# Nanobody design against a bacterial histidine kinase-like protein

The target is a bacterial signal transduction histidine kinase-like protein, possibly a single domain of it.

Target sequence: METCPWVVNPHHAAARSRRPRILAADDDPDMRHILLAWLSPRHEIHVLADGEALLDAATEELPDLAIVDVHMPGADGWRVLSELRLRAGPRRMRVLILSGSVDDLEFLAHEDSGADGFLMKPVTRETLLRHVDSLLS

Starting nanobody, numbered sequentially along the chain: QVQLQESGGGLVQAGGSLRLSCAASGTIGNIFIMGWYRQAPGKERELVAGIFTFDITIYADSVKSRFTISRDNAKNTVYLQMNSLKPEDTAVYYCAAKRIGGDRRFYWGQGTQVTVSS

Co-folded model of the target and the binder:
């Protein structure tokens, strides 16, 4: 009797049962509250006030997705993206950039930035969740 | 993967217009950015115009108000309308695209020559 190899697949079952881990950084407390409120129902999310805090958390354990505001005090979002990409190496990690300025988009078009996606502020719940789902899938 | 095919280049007199097209095919998925880049002889390739999700557009300063990028999602095609062309717009124009969540690299077309005579 042949067994169906995809009926019971511990690797796939474990991946589907685990909540994705998200690290987010934004210096705006209202934005941090929104990210936490919108993403916490389906994700393990940690929201941080600056890029250095995000990098410290990522060093402790890499997230499945990092959400990075481009303009933060301390380490700017572009430097944070570059550092995250370096620390992840070949491991799967996605980065979503939040931007409040069209000037930031030129960098995404010119540089091999390492970003997997972007959203322009202000964001909506629908667009945020749709992008997050796409990046984590 | 994604394949990009440019068309619409050619020879035009200064002050004239051209419309470039870039048709995308293959495993298109969600496109993060599509754009037009150009390279003149002896110069680095430079961004001309880009279009992101939700039709957010950017332009190089040298082409603002003269060039317009647009997209037809039904045809998976991006256009560059080039008006008031100048001899310094002469270059090979390349279409490029990057997908959301893919391998993070740009896919490039083969290029189309635009020549603006004085």
């Amino acid at each position: 009797m042949e067994t169906c190899p995809w009926v019971v697949n511990p690797h796939h079952a474990a991946a589907r049962s685990r909540r994705p881990r998200i690290l987010a950084a934004d210096d705006d407390p209202d934005m941090r509250h929104i990210l936490l409120a919108w993403l916490s129902p389906r994700h393990e999310i940690h929201v941080l006030a600056d890029g250095e805090a995000l990098l410290d958390a990522a060093t402790e354990e890499l997230p499945d997705l990092a959400i990075v505001d481009v303009h933060m005090p301390g380490a700017d979002g572009w430097r944070v993206l570059s550092e995250l990409r370096l620390r992840a190496g070949p491991r799967r990690m996605r980065v979503l950039i939040l931007s409040g300025s069209v000037d930031d988009l030129e960098f995404l078009a010119h540089e091999d930035s390492g970003a997997d996606g972007f959203l322009m502020k202000p964001v909506t719940r629908e667009t945020l969740l749709r992008h997050v789902d796409s990046l984590l899938s | 993967q994604v394949q990009l095919q440019e068309s619409g280049g050619g020879l035009v007199q200064a002050g004239g217009s051209l419309r470039l097209s870039c048709a995308a095919s293959g495993t298109i998925g969600n496109i993060f950015i599509m754009g037009w880049y150009r390279q003149a002889p002896g110069k680095e390739r430079e961004l001309v115009a880009g279009i992101f999700t939700f039709d957010i557009t950017i332009y190089a300063d040298s082409v603002k108000s003269r060039f317009t990028i647009s997209r037809d999602n039904a045809k998976n095609t991006v256009y560059l309308q080039m008006n008031s062309l100048k001899p310094e717009d002469t270059a090979v124009y390349y279409c490029a695209a990057k997908r959301i969540g893919g391998d993070r690299r740009f896919y490039w077309g083969q290029g189309t020559q635009v020549t603006v005579s004085s």

All structures and binding outcomes here are computed predictions, with no experimental measurements behind them.

## Step 1: threonine 53 to leucine, glycine 101 to serine

With Leu53 and Ser101 in the binder, predicted affinity is lower than for the starting design, which remains the reference. Thr53, in CDR2, only grazes target Phe118 and His131. Gly101, in CDR3, hydrogen-bonds through its backbone to target Arg94 and Asp116. A side chain here might disturb that close approach, but the variant cannot be placed reliably on the target, and either change could be responsible.

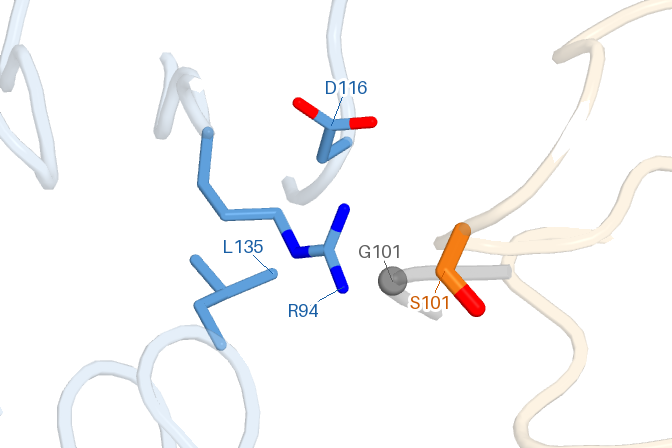
Glycine 101 to serine near target Arg94, Asp116 and Leu135, with the old side chain in gray, the new one in orange and target residues in blue. Only one of the repeated predictions is pictured each time, with dashes for its possible hydrogen bonds; a bond that most other predictions lack is treated as absent in the text.

## Step 2: isoleucine 100 to histidine, phenylalanine 106 to tyrosine

Placing His100 and Tyr106 in CDR3 is predicted to be deleterious. In the reference, binder Ile100 rests against target Leu135, and binder Phe106 against target Ala109. Both changes bring polar groups to nonpolar contacts, which may cost more in lost hydration than it returns. The variant's position is too uncertain to check this.

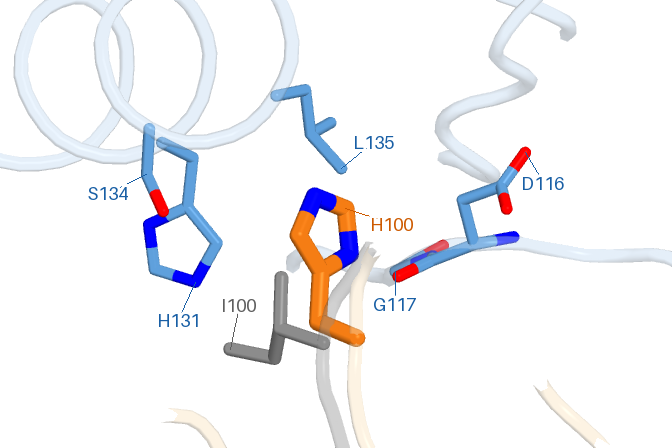
Isoleucine 100 to histidine, overlaid on the reference pose, near target His131, Ser134 and Leu135.

## Step 3: isoleucine 58 to threonine, isoleucine 100 to leucine

The binder with Thr58 and Leu100 has improved predicted binding and becomes the reference. Leu100 keeps the contact with target Leu135 and also reaches His131 and Ser134, so branching farther from the backbone may suit this helix. In CDR2, the smaller Thr58 still touches target Leu105 but gives up Glu106.

Elsewhere, binder Arg45 gains a salt bridge to target Glu111, binder Leu47 meets target Glu106, and binder Ile56 meets target Leu105. Binder Phe106 leaves target Ala109. The credit cannot be divided between the two changes.

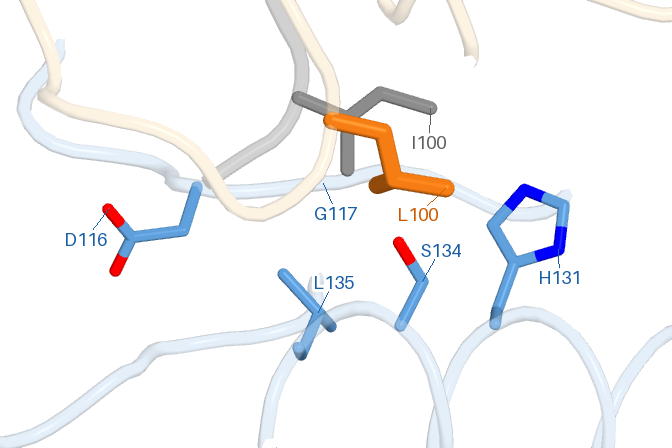
Isoleucine 100 to leucine beside target His131, Ser134 and Leu135.

## Step 4: phenylalanine 32 to leucine, leucine 100 to valine

Combining Leu32 with Val100 is expected to give a much weaker binder. The reference's Phe32, in CDR1, lies along the target from Ala115 to Phe118, while its Leu100 covers target His131, Ser134 and Leu135. Both replacements are smaller and plausibly leave these surfaces poorly covered, although no dependable model of the complex emerges.

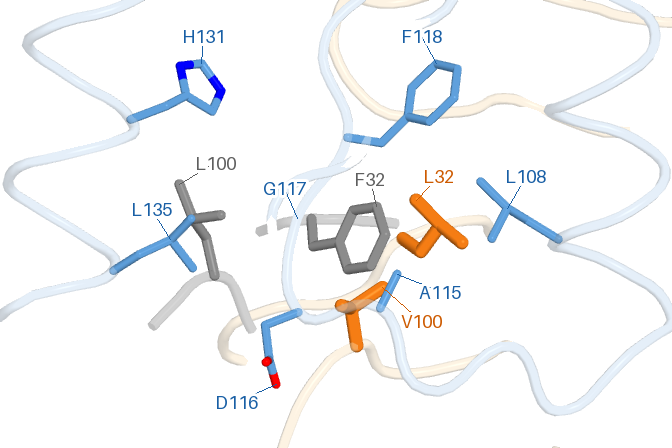
Phenylalanine 32 to leucine and leucine 100 to valine, with target Ala115 to Phe118, His131 and Leu135.

## Step 5: glycine 102 to glutamine, phenylalanine 106 to leucine

With Gln102 and Leu106 in CDR3, predicted affinity is far lower. Binder Gly102 makes a backbone hydrogen bond to target Arg94, and binder Phe106 now leans on target Glu111. Glutamine could restrict the loop's shape, and leucine offers less surface than a ring. The binding mode is unresolved, so both explanations are tentative.

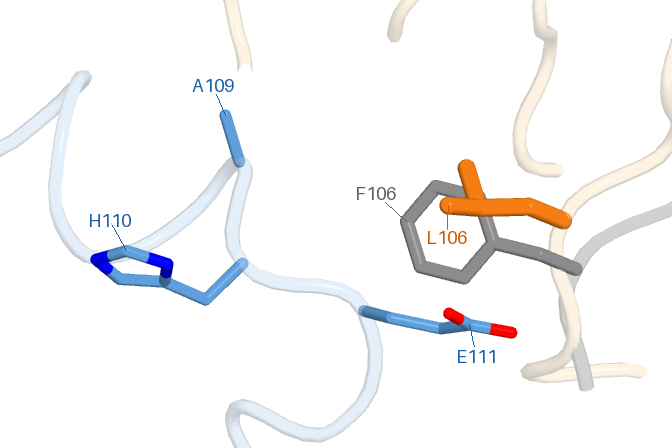
Phenylalanine 106 to leucine near target Ala109, His110 and Glu111.

## Step 6: phenylalanine 52 to isoleucine, arginine 104 to tyrosine

The pairing of Ile52 and Tyr104 is predicted to be strongly deleterious, and yields no clear bound arrangement. Binder Phe52, in CDR2, occupies a hydrophobic patch of target Leu105, Leu108, Ala109 and Phe118, which isoleucine may fill less well. Binder Arg104, in CDR3, has mixed surroundings: it forms a salt bridge with target Asp116 but lies near the positive charges of target Arg85 and Arg94. Tyrosine removes both attraction and repulsion while remaining bulky.

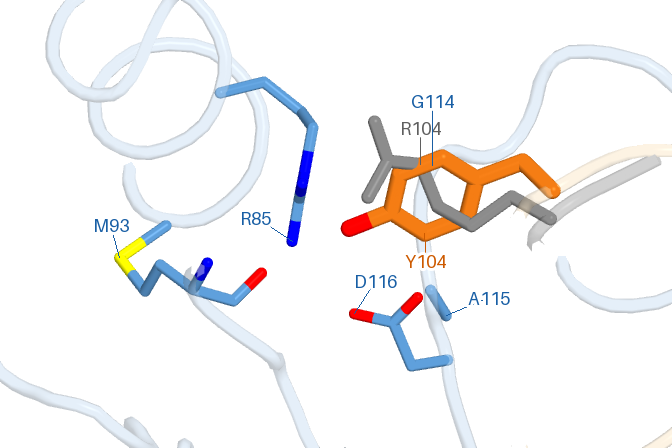
Arginine 104 to tyrosine, overlaid on the reference pose, near target Arg85, Ala115 and Asp116.

## Step 7: lysine 98 to tyrosine, arginine 104 to glutamate

Predicted binding is greatly reduced with Tyr98 and Glu104 in CDR3. Binder Lys98 donates a hydrogen bond to the backbone of target Ala115, which a rigid tyrosine may be unable to reproduce. Glu104 could complement the target's arginines, but it would also face the negative charge of target Asp116. With no trustworthy placement for the variant, these effects cannot be weighed.

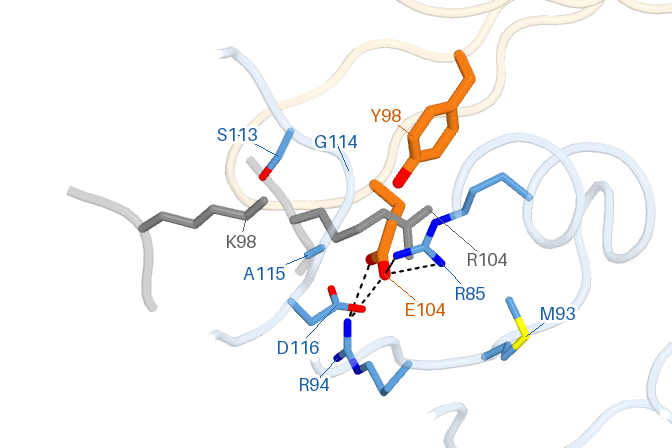
Lysine 98 to tyrosine and arginine 104 to glutamate, with target Arg85, Arg94, Ala115 and Asp116.

## Step 8: phenylalanine 52 to leucine, leucine 100 to phenylalanine

Exchanging residue types to give Leu52 and Phe100 is expected to make a far weaker binder, and its orientation is uncertain. The patch around target Leu108 loses an aromatic partner, while the helix bearing target His131 and Leu135 is offered a larger one. All these side chains are hydrophobic, which suggests that shape matters at one or both sites.

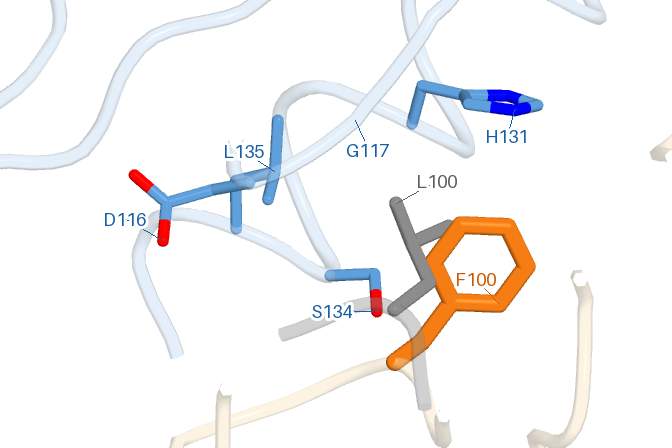
Leucine 100 to phenylalanine, overlaid on the reference pose, near target His131, Ser134 and Leu135.

## Step 9: phenylalanine 52 to valine, isoleucine 56 to tryptophan

For Val52 and Trp56, both in CDR2, predicted affinity is much lower. Binder Ile56 touches target Leu105 and Met120, next to the patch that Phe52 covers. Valine could leave a gap and tryptophan could crowd its neighbours, so added bulk at one position need not make up for its loss at another. The prediction offers no firm complex to inspect.

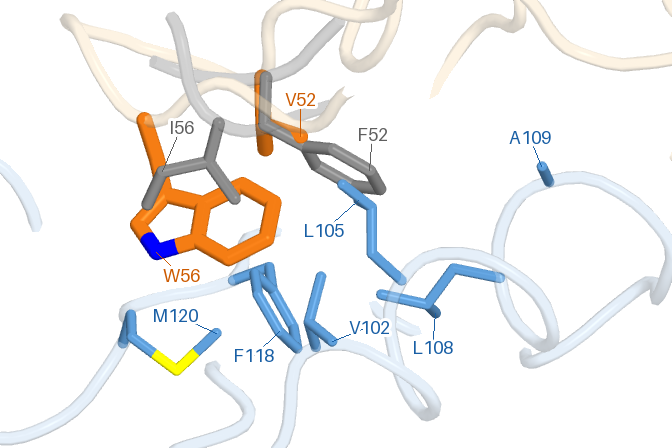
Phenylalanine 52 to valine and isoleucine 56 to tryptophan, with target Leu105, Leu108, Phe118 and Met120.

## Step 10: isoleucine 56 to leucine, arginine 104 to glycine

Introducing Leu56 and Gly104 is predicted to be beneficial, and both are carried into the new reference. Binder Leu56 keeps target Met120 but lets go of Leu105. Gly104 only brushes target Arg94 and Asp116, so the old salt bridge disappears along with the repulsion from the target's arginines.

Binder Lys98 now forms a salt bridge with target Asp116 instead. Binder Thr58 gains contact with target Glu106, while binder Phe52 loses target Phe118. Relief of repulsion without adding bulk or negative charge is a plausible explanation, though Leu56 may also contribute.

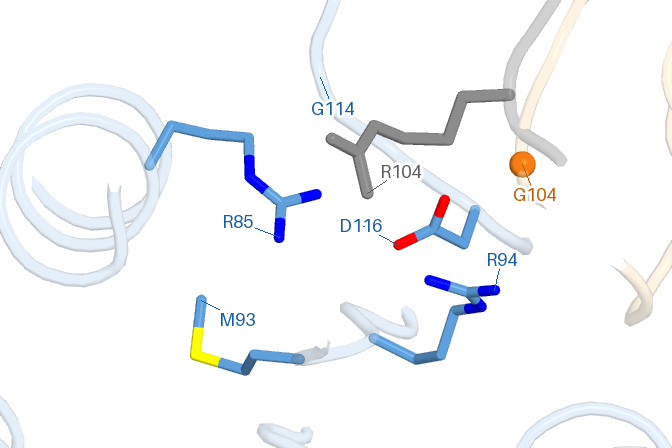
Arginine 104 to glycine near target Arg85, Arg94 and Asp116.

## Step 11: phenylalanine 52 to tyrosine

Tyr52 alone sharply reduces predicted binding. In the reference, the binder's ring sits against target Leu105, Leu108 and Ala109, and with the added hydroxyl the complex is no longer modelled convincingly. The patch may have neither room nor a hydrogen-bonding partner for that group. Together with the aliphatic replacements, this suggests a close fit to phenylalanine.

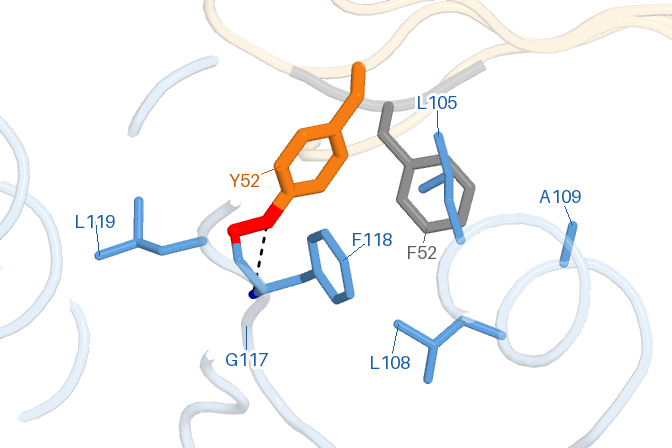
Phenylalanine 52 to tyrosine among target Leu105, Leu108, Ala109 and Phe118.

## Step 12: phenylalanine 32 to tyrosine

With Tyr32 in CDR1, the design is expected to be a weaker binder. The ring still lies against target Asp116, Gly117 and Phe118, and its contact with target Ala115 becomes a hydrogen bond to that residue's backbone. Binder Phe52 regains target Phe118, but binder Lys98 loses its salt bridge to target Asp116. The new hydrogen bond may not repay the cost of taking a hydroxyl out of water.

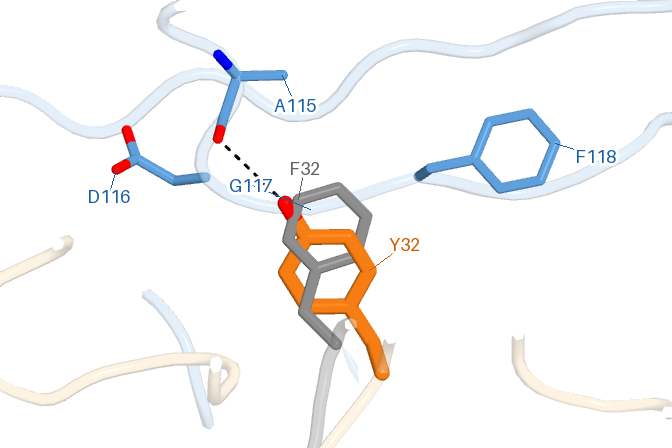
Phenylalanine 32 to tyrosine against target Ala115, Asp116, Gly117 and Phe118.

## Step 13: phenylalanine 32 to tryptophan

With Trp32 in CDR1, predicted affinity is higher, and this design becomes the reference. Tryptophan retains the whole contact from target Ala115 to Phe118 and adds a hydrogen bond to the backbone of target Asp116. Binder Phe52 regains target Phe118 and the Lys98 salt bridge is lost, just as with tyrosine, so those shifts do not explain the difference. More likely, the broader indole covers this stretch better while placing its NH near a backbone acceptor.

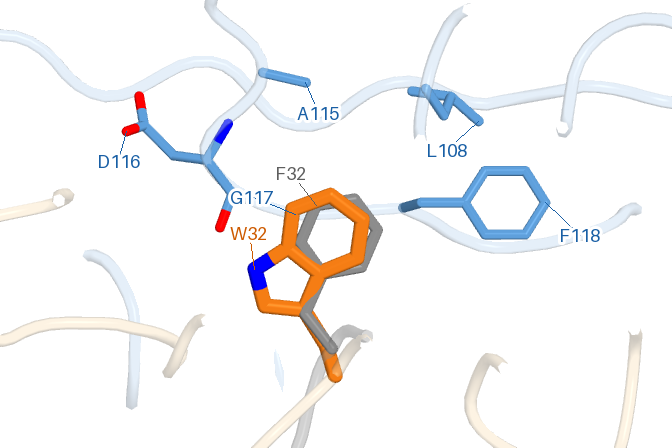
Phenylalanine 32 to tryptophan against target Leu108 and Ala115 to Phe118.

## Step 14: isoleucine 31 to tryptophan, phenylalanine 52 to valine

Trp31 together with Val52 is predicted to be highly deleterious, leaving the binder without a well-defined position. Binder Ile31, in CDR1, touches target Trp6, where a large ring might not fit. Val52 again strips the aromatic ring from the patch around target Leu108. That could be enough by itself, so little can be concluded about position 31.

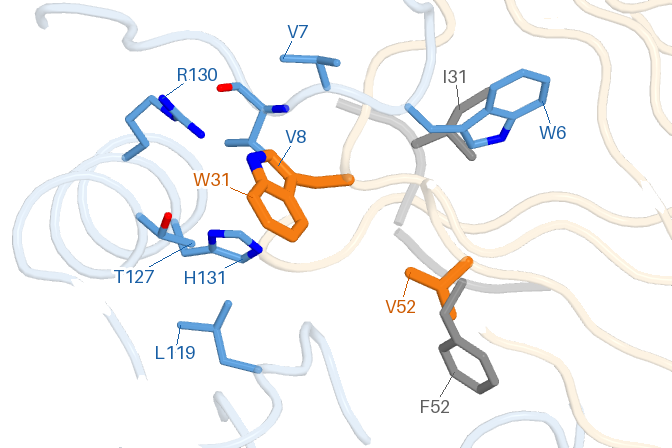
The variant with isoleucine 31 to tryptophan and phenylalanine 52 to valine, overlaid on the reference pose, near target Trp6, Thr127 and His131.

## Step 15: threonine 58 to asparagine

Asn58 in CDR2 leaves predicted binding much reduced. Like threonine, it touches target Leu105 and Glu106, but it lacks threonine's hydrogen bond to the Glu106 backbone. Binder Leu47 also loses contact with target Glu106. Threonine's hydroxyl and methyl may suit this partly polar site better than an amide does.

Other shifts look neutral or helpful. Binder Asp61 moves away from the like charge of target Glu106, binder Asp103 gains a salt bridge to target Arg94, and the backbone hydrogen bond to Arg94 passes from binder Gly102 to Gly101. The contacts therefore only partly explain so large a drop.

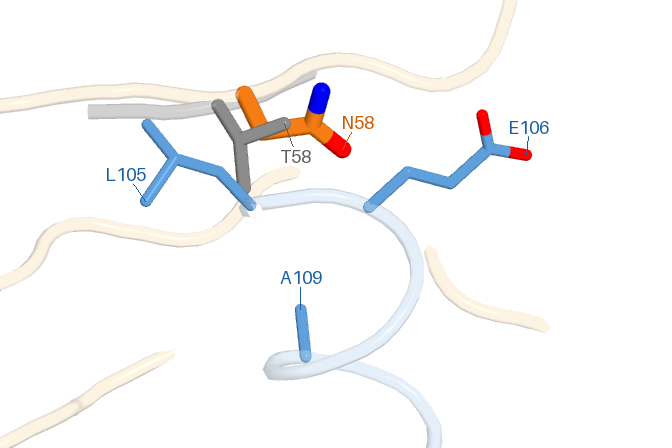
Threonine 58 to asparagine near target Leu105, Glu106 and Ala109.

## Step 16: isoleucine 28 to serine, phenylalanine 106 to valine

A binder carrying Ser28 and Val106 is expected to be far weaker. Ile28, in CDR1, has no consistent contact with the target, though it might support its own loop. Binder Phe106 lies against target Glu111, which valine may be too short to reach. The variant cannot be positioned with confidence, and the cause remains open.

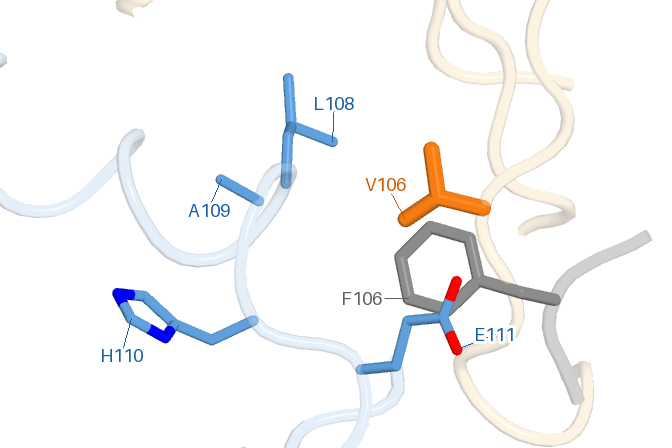
Phenylalanine 106 to valine near target Ala109, His110 and Glu111.

## Step 17: threonine 53 to phenylalanine

With Phe53 in CDR2, predicted affinity is far lower and no credible complex is found. Binder Thr53 makes no lasting target contact in the reference, so lost contacts do not explain the result. A large ring might collide with the target or distort the loop that presents binder Phe52 and Phe54.

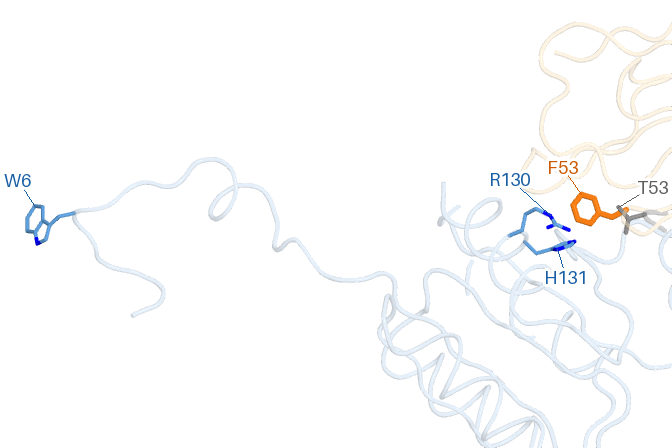
Threonine 53 to phenylalanine near target Trp6, Arg130 and His131.

## The resulting design

The best design overall is the reference from step 13. It carries phenylalanine 32 to tryptophan, isoleucine 56 to leucine, isoleucine 58 to threonine, isoleucine 100 to leucine and arginine 104 to glycine. Its predicted binding is greatly improved over the start, and its interface is modelled with confidence.

Final sequence: QVQLQESGGGLVQAGGSLRLSCAASGTIGNIWIMGWYRQAPGKERELVAGIFTFDLTTYADSVKSRFTISRDNAKNTVYLQMNSLKPEDTAVYYCAAKRLGGDGRFYWGQGTQVTVSS

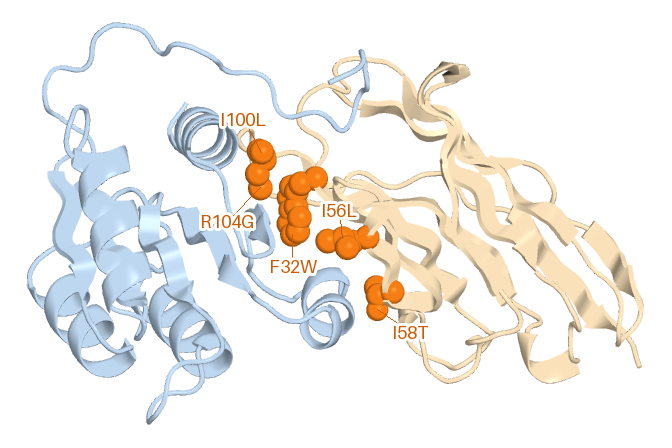
The whole final complex, with the target in pale blue, the binder in pale orange and side chains that differ from the start as orange spheres.

## What this target wants from a binder

The predictions favor two aromatic anchors: tryptophan at binder position 32, against target Ala115 to Phe118, and phenylalanine at 52, on target Leu105, Leu108, Ala109 and Phe118. At binder position 58 they favor threonine, which hydrogen-bonds to the backbone of target Glu106. Single changes support these preferences.

Paired changes give softer support for leucine at binder position 56, beside target Phe118 and Met120, leucine at 100, along target His131 to Leu135, and glycine at 104, near the target's arginines.

The best model also retains hydrogen bonds from binder Tyr37 and Lys98 to the backbone of target Ala109 and Ala115, respectively, and from the backbone of binder Gly102 to target Arg94. Binder Arg45 and Phe106 meet target Glu111, and binder Ile31 rests on target Trp6. None of these positions is tested alone.

The predictions disfavor tyrosine at binder positions 32 and 52, asparagine at 58 and a bulky ring at 53. Less certainly, they argue against aliphatic residues at 52 and against replacing Gly101, Gly102 or Phe106. Overall, they favor closely fitted hydrophobic side chains, with polar groups positioned to meet the target's backbone.